The starting design was a 71-residue minibinder that laid its second and fourth helices across the strands of its target, a DUF4412 domain-containing protein from Acetobacteraceae. Every structure and outcome described here reflects a computational model's reading of the interface, and none was measured in a laboratory.

Target sequence: MSQQSLKVSLRDRAPAALRRAVLATLSAGALGLSGHFGMAHAQDVQATPYVTPRVDVDVTYEATGPDGQAYRQRMRWNAAHWQQRLDMETTGLIMLTDYKAHRLSVIDTRTKTYTVSGAPDAQFAPPGTPAAGHWQRGTQDRVAGQGCTHWTTTDTDGQVGDFCYDDNGVLLSASHNGLEVIKALSYAMTAQGPEIFREPEGFHEAKPIQVDHQ

Starting binder sequence: MKTIEERIEELKKLDKVQIAKALADSFDSGDPNFWDLVEEILKKPNKKLIIVVLDVIVFLLYYGYGFRKRR

Predicted starting complex, target first:
């Protein structure tokens, strides 16, 4: 007999009670006054954002370095297979992450080599799963022609991250302590086929790190 | 325990692929000093390290929201 059958009655009721309280307020017709509906529009009721895209996307980002120089990165995502490709313009690196296979490939396009390791997936939120932790929903914005909502989160040391996610979980901008770290320059919701998420032909695996010295 | 400065000197000896992998591994392992390491790299003018960190930062933001480790 697993614990699964026992926890159904306790766990399910607590989350449902919270959701019922929010939705019940909406159903009262007297609360339909415009001001209250604006505030009670939190009935769309996500406490946290989606942070992993639920659709295939192709997004080019610009990061700003401490010297004010711009660095461009192209992110492509296959939502059905949980596959990310990140092309890094300045270094010529490509990072391929397959979250279902738990595999990270770091590819050097200039030497035609790559190194494989486990994916860093300890806190990965699958598409369609709201992010863990505490978030505050903020204002709406538009970046690269795409609407997004700002969300802020703080760690226990009080440092604030601000992230603008669209409704599909696509990141369009991020700031740390009020300083913009990245911003989308272009955004396309287009299919990303599986062929781009494999190491290119003609590349070879380099030894990852020195093995013991025999 | 290695200091931030010692870790930076070790990273300087690596190529850009090895640096990217080391940063990704450190982040995934829950290294409590990861963001302090990143901040120190960005303060000091080592072009290779700065460029690799900036190239990896989109990856880290999609993996999870950064800065959760300052405790």
């Amino acid at each position: 007999m697993s614990q699964q059958s026992l926890k159904v009655s306790l766990r399910d009721r607590a989350p449902a009670a919270l959701r019922r309280a929010v939705l019940a307020t909406l159903s009262a017709g007297a609360l339909g006054l415009s001001g209250h509906f604006g505030m009670a529009h939190a009935q769309d009721v996500q406490a946290t954002p989606y942070v992993t895209p639920r659709v295939d996307v192709d997004v080019t980002y610009e990061a700003t370095g401490p010297d004010g120089q711009a660095y461009r990165q192209r992110m492509r995502w296959n939502a059905a297979h949980w596959q990310q490709r990140l092309d890094m313009e300045t270094t010529g690196l490509i990072m391929l992450t397959d979250y279902k296979a738990h595999r990270l490939s770091v590819i050097d396009t200039r030497t035609k080599t790559y190194t494989v390791s486990g994916a860093p997936d300890a806190q990965f939120a699958p598409p369609g799963t709201p992010a863990a932790g505490h978030w505050q929903r903020g204002t709406q914005d538009r970046v690269a022609g795409q609407g997004c909502t700002h969300w802020t989160t703080t760690d226990t040391d009080g440092q604030v991250g601000d992230f603008c996610y669209d409704d599909n979980g696509v990141l369009l901008s991020a700031s740390h302590n009020g300083l913009e770290v990245i911003k989308a320059l272009s955004y396309a919701m287009t299919a990303q086929g599986p062929e781009i998420f494999r190491e290119p032909e003609g590349f070879h695996e380099a030894k990852p790190i020195q093995v013991d010295h025999q | 325990m290695k200091t931030i400065e010692e870790r930076i000197e070790e990273l300087k000896k690596l190529d850009k692929v090895q640096i990217a992998k080391a940063l990704a591994d450190s982040f995934d392992s829950g290294d409590p000093n990861f963001w302090d390491l990143v901040e120190e790299i960005l303060k000091k003018p080592n072009k290779k390290l700065i460029i690799v960190v900036l190239d990896v930062i989109v990856f880290l933001l999609y993996y999870g929201y950064g800065f959760r480790k300052r405790r």

Helix 4 supplied much of the nonpolar contact, with Val58, Phe59 and Tyr62 resting on a surface that included target Tyr61, Met75, Leu86, Met95 and Ile182. On the same helix, Asp55 hydrogen-bonded to target Thr91. From helix 2, Val17 lay against target Val106, Asp108 and Thr115, and Lys16 formed a salt bridge with that aspartate. The binder's C-terminal loop reached toward target Asp155 and His176. Each design was made from, and compared with, the best one so far, called the incumbent.

The first design, Ala24Phe, was predicted to bind about as tightly as the start. On helix 2, alanine had only grazed target Leu104 and Pro120, whereas the phenyl ring rested on both. However, the binder shifted and its Phe59 lost contact with Pro120, so one nonpolar contact may simply have replaced another. The start remained the incumbent.

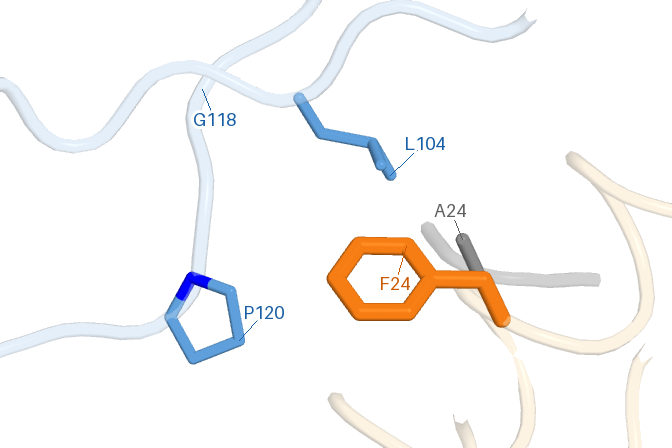
Ala24Phe, with the old side chain in gray, the new one in orange, and target Leu104, Gly118 and Pro120 in blue. Throughout, dashed lines are the polar contacts of just the one model drawn; the text follows the consensus of the predictions, so the two can differ.

Pairing Val17Lys with Phe67His weakened predicted binding. Valine had sat against target Val106 and its neighbours, and the loop phenylalanine against target His176, but the mutant could not be placed reliably. A long, charged lysine may fit poorly where a compact nonpolar group had been, although neither mutation can be blamed alone.

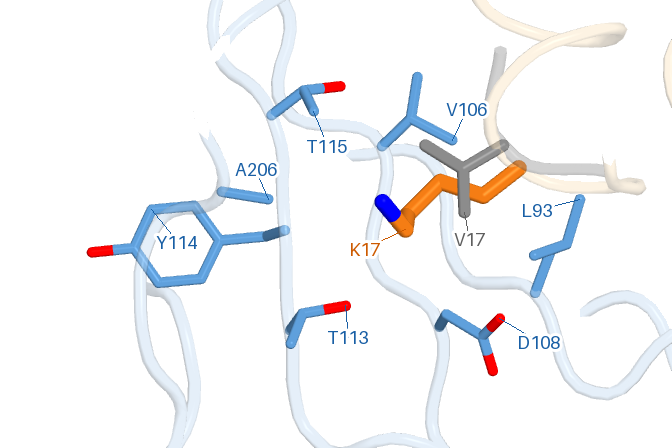
Val17Lys, with target residues including Val106, Asp108 and Thr115.

Lys21Arg left predicted binding essentially unchanged. This helix 2 position kept its positive charge and its contact with target Ser117, and the arginine also reached target Thr115. The extra contact apparently added little, and lysine stayed.

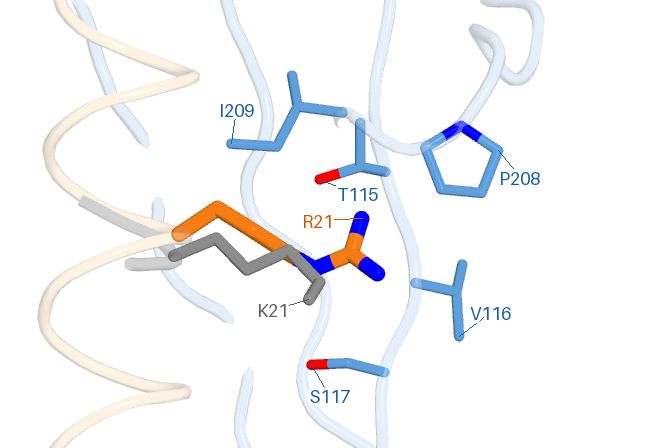
Lys21Arg beside target Thr115, Val116 and Ser117.

With Arg70Asn, the binder was expected to hold about as well as before. Arginine in the terminal loop had touched target Asp155, while asparagine found no lasting partner in a shifted pose. Despite the opposite charges, the original pairing seems to have contributed little.

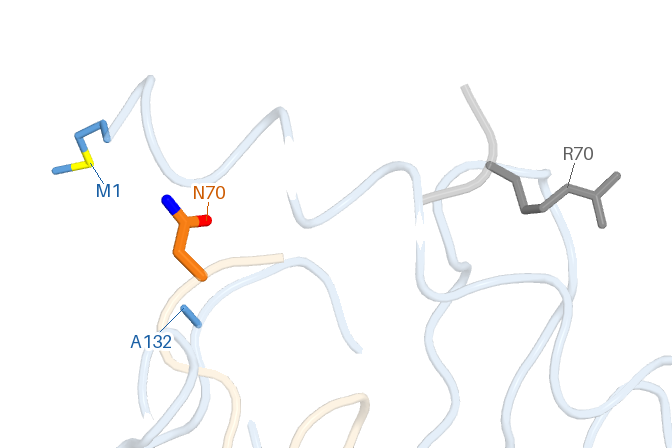
Arg70Asn near target Met1 and Ala132, with the old binder laid onto the new pose.

Val56Asp was predicted to bind far more weakly. The valine, on helix 4, had only brushed target Met88 and Met95, yet its replacement left no dependable pose. A carboxylate is costly to strip of water, and methionines offer it little in return. Aspartate may also have disturbed the binder's own fold, so slight contact need not mean that a position is free to vary.

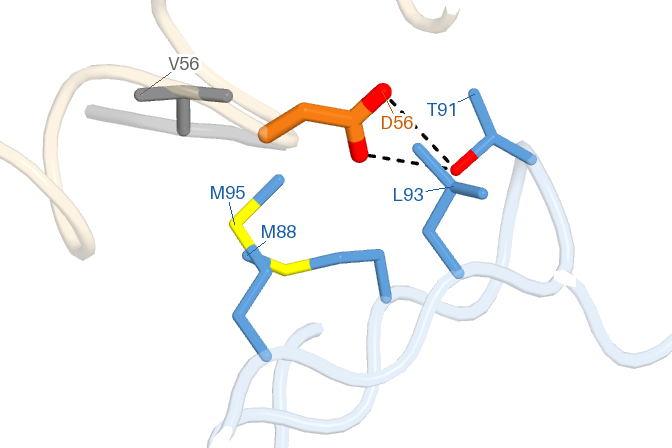
Val56Asp with target Met88, Thr91, Leu93 and Met95.

Predicted binding also fell with Ala20Gln. This helix 2 alanine had been just within reach of target Leu93 and Val106, and the glutamine design had no trustworthy placement. A plausible reading is that a larger, polar side chain did not fit the narrow, nonpolar space.

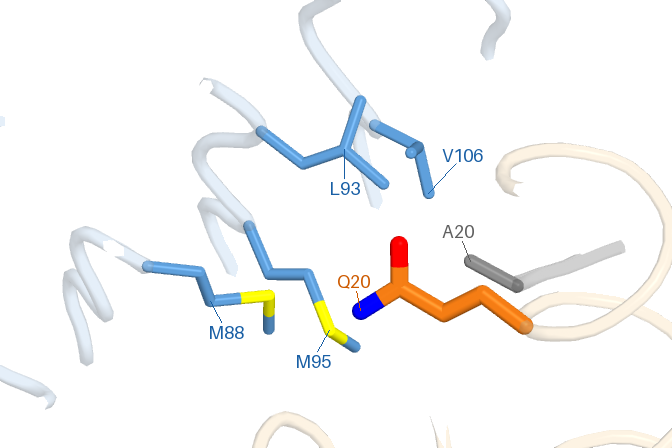
Ala20Gln with target Met88, Leu93, Met95 and Val106.

Arg70Trp made no appreciable difference to modelled affinity. Like asparagine, tryptophan gave up target Asp155 without settling elsewhere. The pose moved, and target Val106 exchanged binder Val17 for Ala20 as a partner. Since very different side chains fared alike, position 70 was probably peripheral.

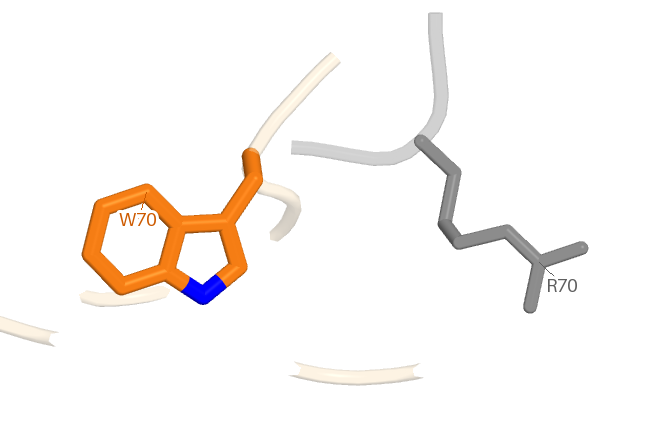
Arg70Trp, with the old binder laid onto the new pose and no target residue near enough to draw.

The Arg68Thr design came out level with the incumbent in predicted binding. Arginine had skimmed target Asp155, and after a shift in pose threonine lay just as loosely by target Gln123 and Ala132. Neither seemed to anchor the loop, and the start was still the incumbent.

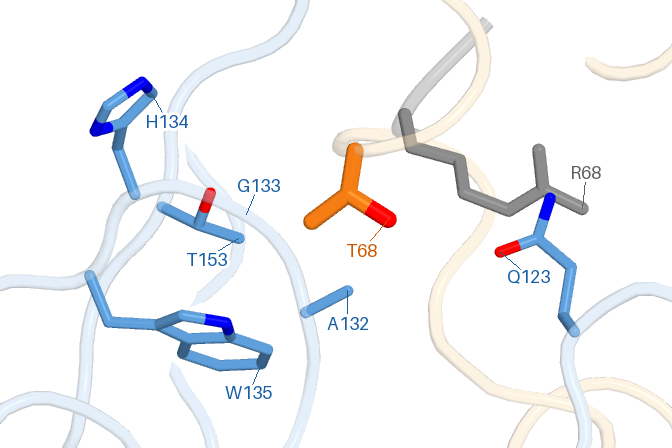
Arg68Thr near target Gln123, Ala132 and Thr153, with the old binder superimposed on the new pose.

Leu54Met was predicted to bind more tightly and became the incumbent. Leucine on helix 4 had lain against target Gly65 and Tyr71. Methionine kept both, reached target Ala63 and made a backbone hydrogen bond to target Gln73, while binder Leu42 met target Pro66. An unbranched, flexible side chain may follow this surface of small residues better than leucine does.

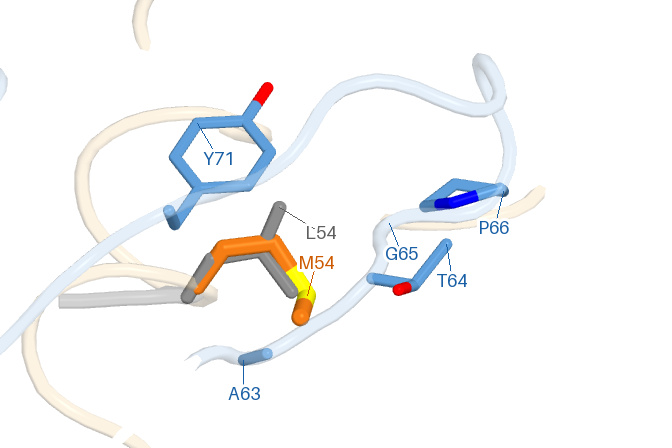
Leu54Met with target Ala63, Gly65, Pro66 and Tyr71.

On that background, Val17Trp gave weaker predicted binding. Valine had touched target Val106 and Asp108. Tryptophan kept the aspartate but left Val106 for target Thr115, Ala206 and Ile209, and the binder moved, losing the contact between its Asp55 and target Thr90. The indole was probably too bulky to sit there without displacing the rest of the interface.

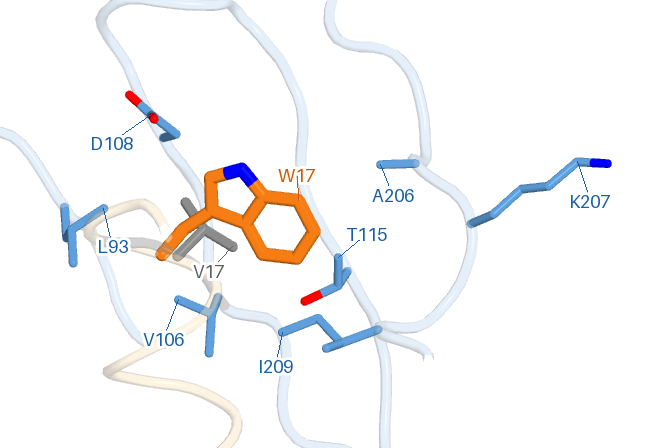
Val17Trp with target Val106, Asp108, Thr115, Ala206 and Ile209.

Tyr63Asn tightened predicted binding and was carried forward. The helix 4 tyrosine had spread over target Tyr99, Pro120 and Asp121 and hydrogen-bonded to the backbone from Pro120 to Ala122. Asparagine instead bonded to Tyr99, and in the adjusted pose binder Phe67 gained target Val181. The shorter polar group may have let the binder settle better, although the local contacts alone do not explain the gain.

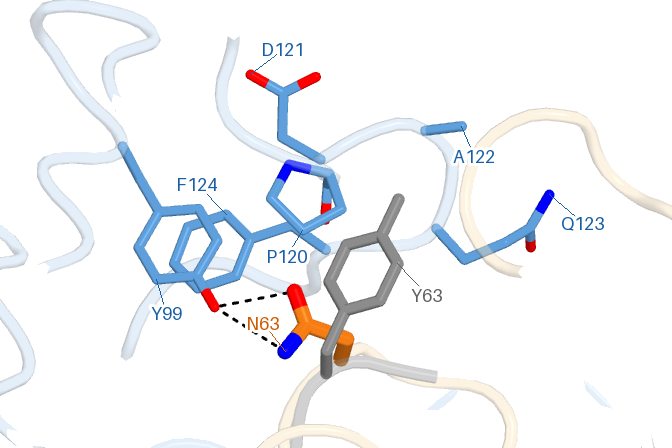
Tyr63Asn with target Tyr99 and the stretch from Pro120 to Phe124.

Gln18Arg was predicted to bind neither more tightly nor more weakly. Both side chains reached from helix 2 to target Ile209, and arginine added a hydrogen bond to the backbone of target Lys207. Such a bond competes with water, which may explain its lack of effect. Glutamine was retained.

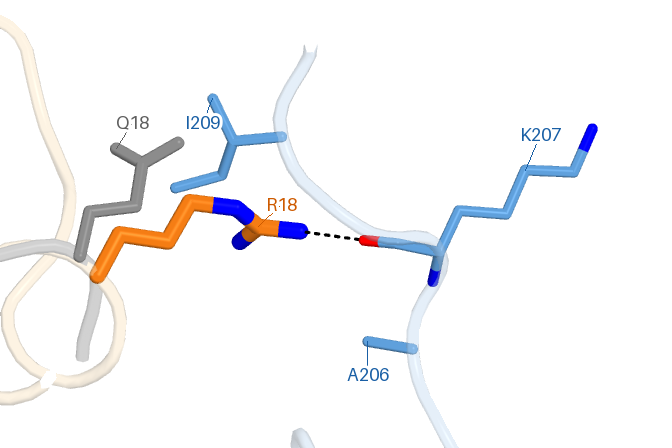
Gln18Arg beside target Ala206, Lys207 and Ile209.

Computed affinity held steady with Phe67Asp, which was not adopted. The ring had rested on target Phe163, His176 and Val181, whereas aspartate only hovered near target Gln123, Gly133, His134 and Thr153. New helix 4 contacts in the shifted pose, with target Thr64 and Gln73, may have compensated, or the ring may have mattered less than its contacts suggested.

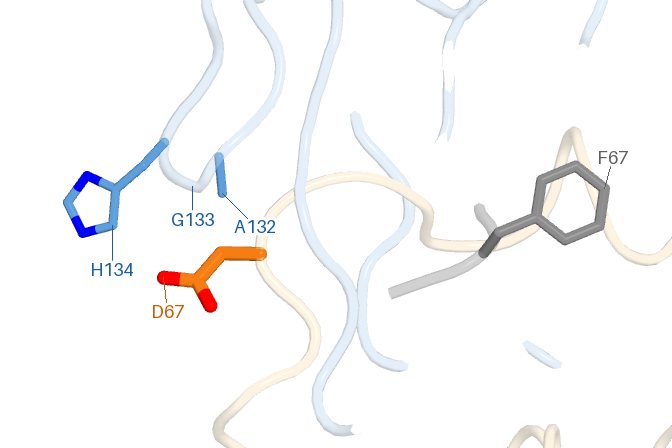
Phe67Asp near target Ala132, Gly133 and His134, with the old binder laid onto the new pose.

Tyr62Ile was predicted to bind far more tightly, and it took over as the incumbent. Tyrosine had contacted target Pro53, Tyr61, Met75 and Leu171, with hydrogen bonds to Tyr61 and the Leu171 backbone. Isoleucine gave up those bonds and nestled among target Tyr61, Met75, Leu86 and Ile182. As the binder moved, its Met54 lost target Ala63 and Gln73, but helix 2 gained hydrogen bonds to target Thr115 and Lys207. A compact hydrocarbon seems to suit this greasy patch and may have let both helices seat better.

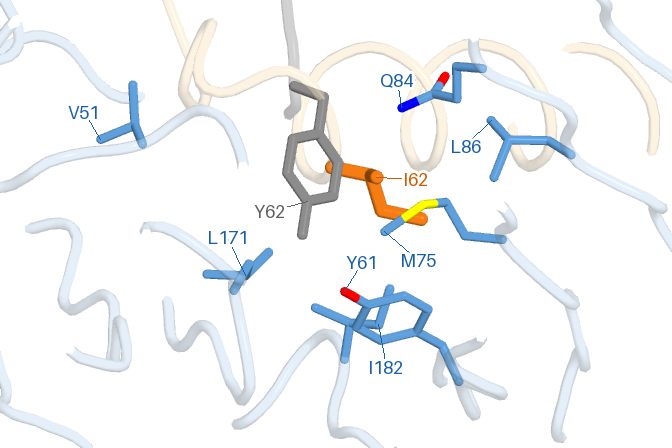
Tyr62Ile among target Tyr61, Met75, Leu86, Leu171 and Ile182.

Together, Asp25Asn and Asn63Asp made predicted binding much weaker. Binder position 25 lost its hydrogen bond to target Ser117, and the shifted helix 2 lost its bonds to target Thr115 and Lys207. Aspartate at 63 kept the bonds that asparagine had by then made to target Gln84 and Tyr99, but brought a charge close to nonpolar surface. Either mutation, or both, could have been responsible.

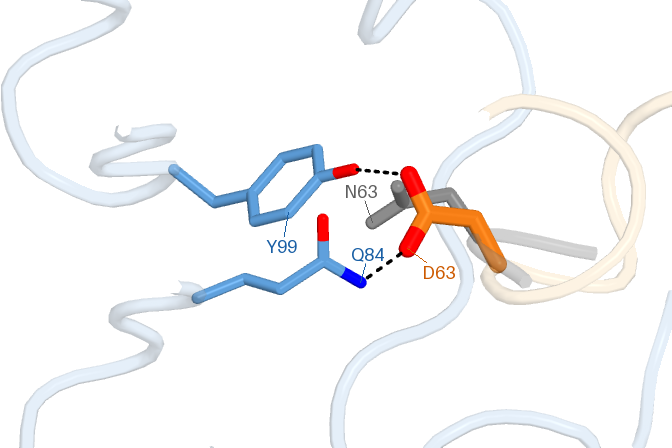
Asn63Asp with target Gln84 and Tyr99.

A design combining Ala24Phe and Ile51Glu was predicted to bind more tightly, and both mutations were kept. Where alanine had scarcely reached the target, phenylalanine lay against target Met95, Leu104 and Val106. Glutamate on helix 4 kept isoleucine's contacts with target Tyr71 and Thr90 but not Thr91. Ala24Phe had been neutral in the starting design, so the intervening changes in pose may have offered the ring a better site, but neither mutation was tested alone on this background.

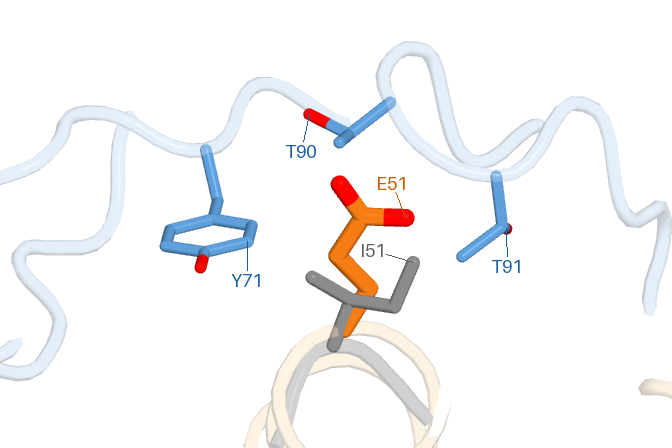
Ile51Glu with target Tyr71, Thr90 and Thr91.

Glu51His matched the incumbent in predicted binding and did not replace it. Histidine touched target Tyr71 and Thr90 just as glutamate had, which suggests that a negative charge was not needed there.

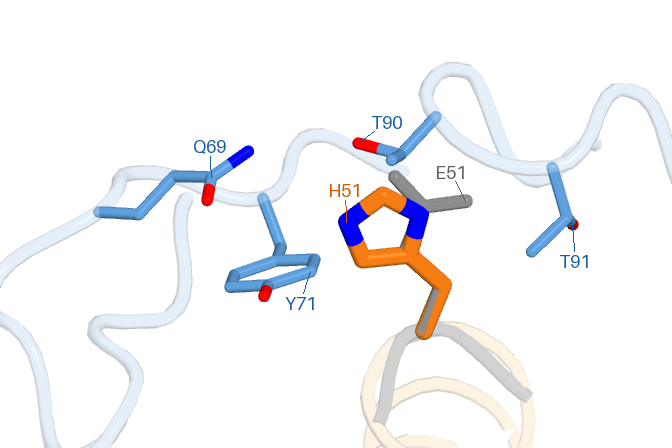
Glu51His with target Gln69, Tyr71, Thr90 and Thr91.

Met54Phe with Tyr65Leu also left predicted binding about the same, and neither was kept. Phenylalanine left target Tyr71 and spread over target Ala63 through Pro66 and Thr90. In the binder's loop, leucine stayed against target Pro120 and reached target Gln123, but lost tyrosine's hydrogen bond to the proline's backbone. The pose shifted, and gains and losses may have cancelled.

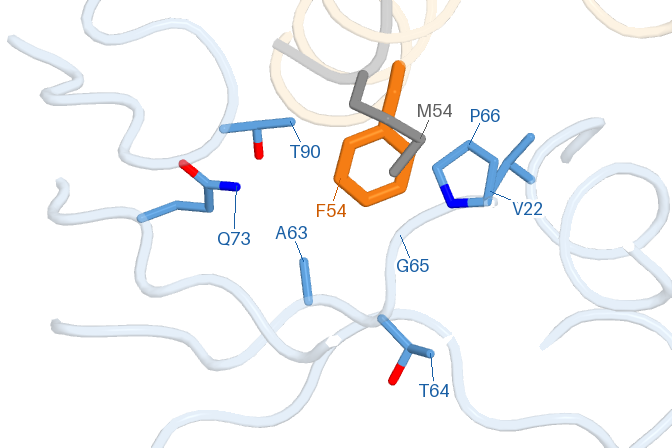
Met54Phe with target residues including Ala63, Thr64, Gly65, Pro66 and Thr90.

The best design overall carried Ala24Phe, Ile51Glu, Leu54Met, Tyr62Ile and Tyr63Asn. It was predicted to bind far more tightly than the start, with a confidently modelled interface.

Final binder sequence: MKTIEERIEELKKLDKVQIAKALFDSFDSGDPNFWDLVEEILKKPNKKLIEVVMDVIVFLLINGYGFRKRR

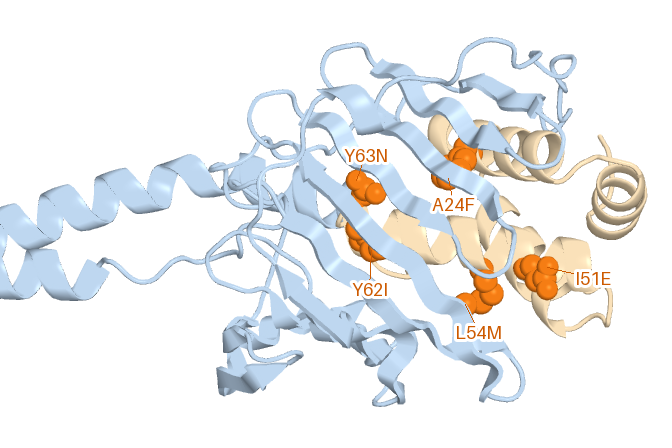
The whole final complex, with the target pale blue, the binder pale orange and side chains that differ from the start as orange spheres.

Against this target, the predictions favored two helices whose nonpolar side chains matched the space available over the strands. On binder helix 4, that meant a compact isoleucine at 62 alongside Val58 and Phe59, methionine rather than leucine at 54, and a small, neutral hydrogen-bonding residue at 63 facing target Gln84 and Tyr99. On helix 2, they favored valine at 17 and alanine at 20 near target Val106. The best design also had Phe24 on that patch and Asp25 bonded to target Ser117, though the support for both came from paired mutations.

Binder positions 18, 21, 51, 67, 68 and 70 tolerated the replacements tried. The predictions disfavored aspartate at 56, a bulky ring at 17 and a longer polar side chain at 20, as well as the pairs Val17Lys with Phe67His and Asp25Asn with Asn63Asp. At 62 and 63, they preferred smaller, well-fitting side chains to tyrosine, even at the cost of hydrogen bonds.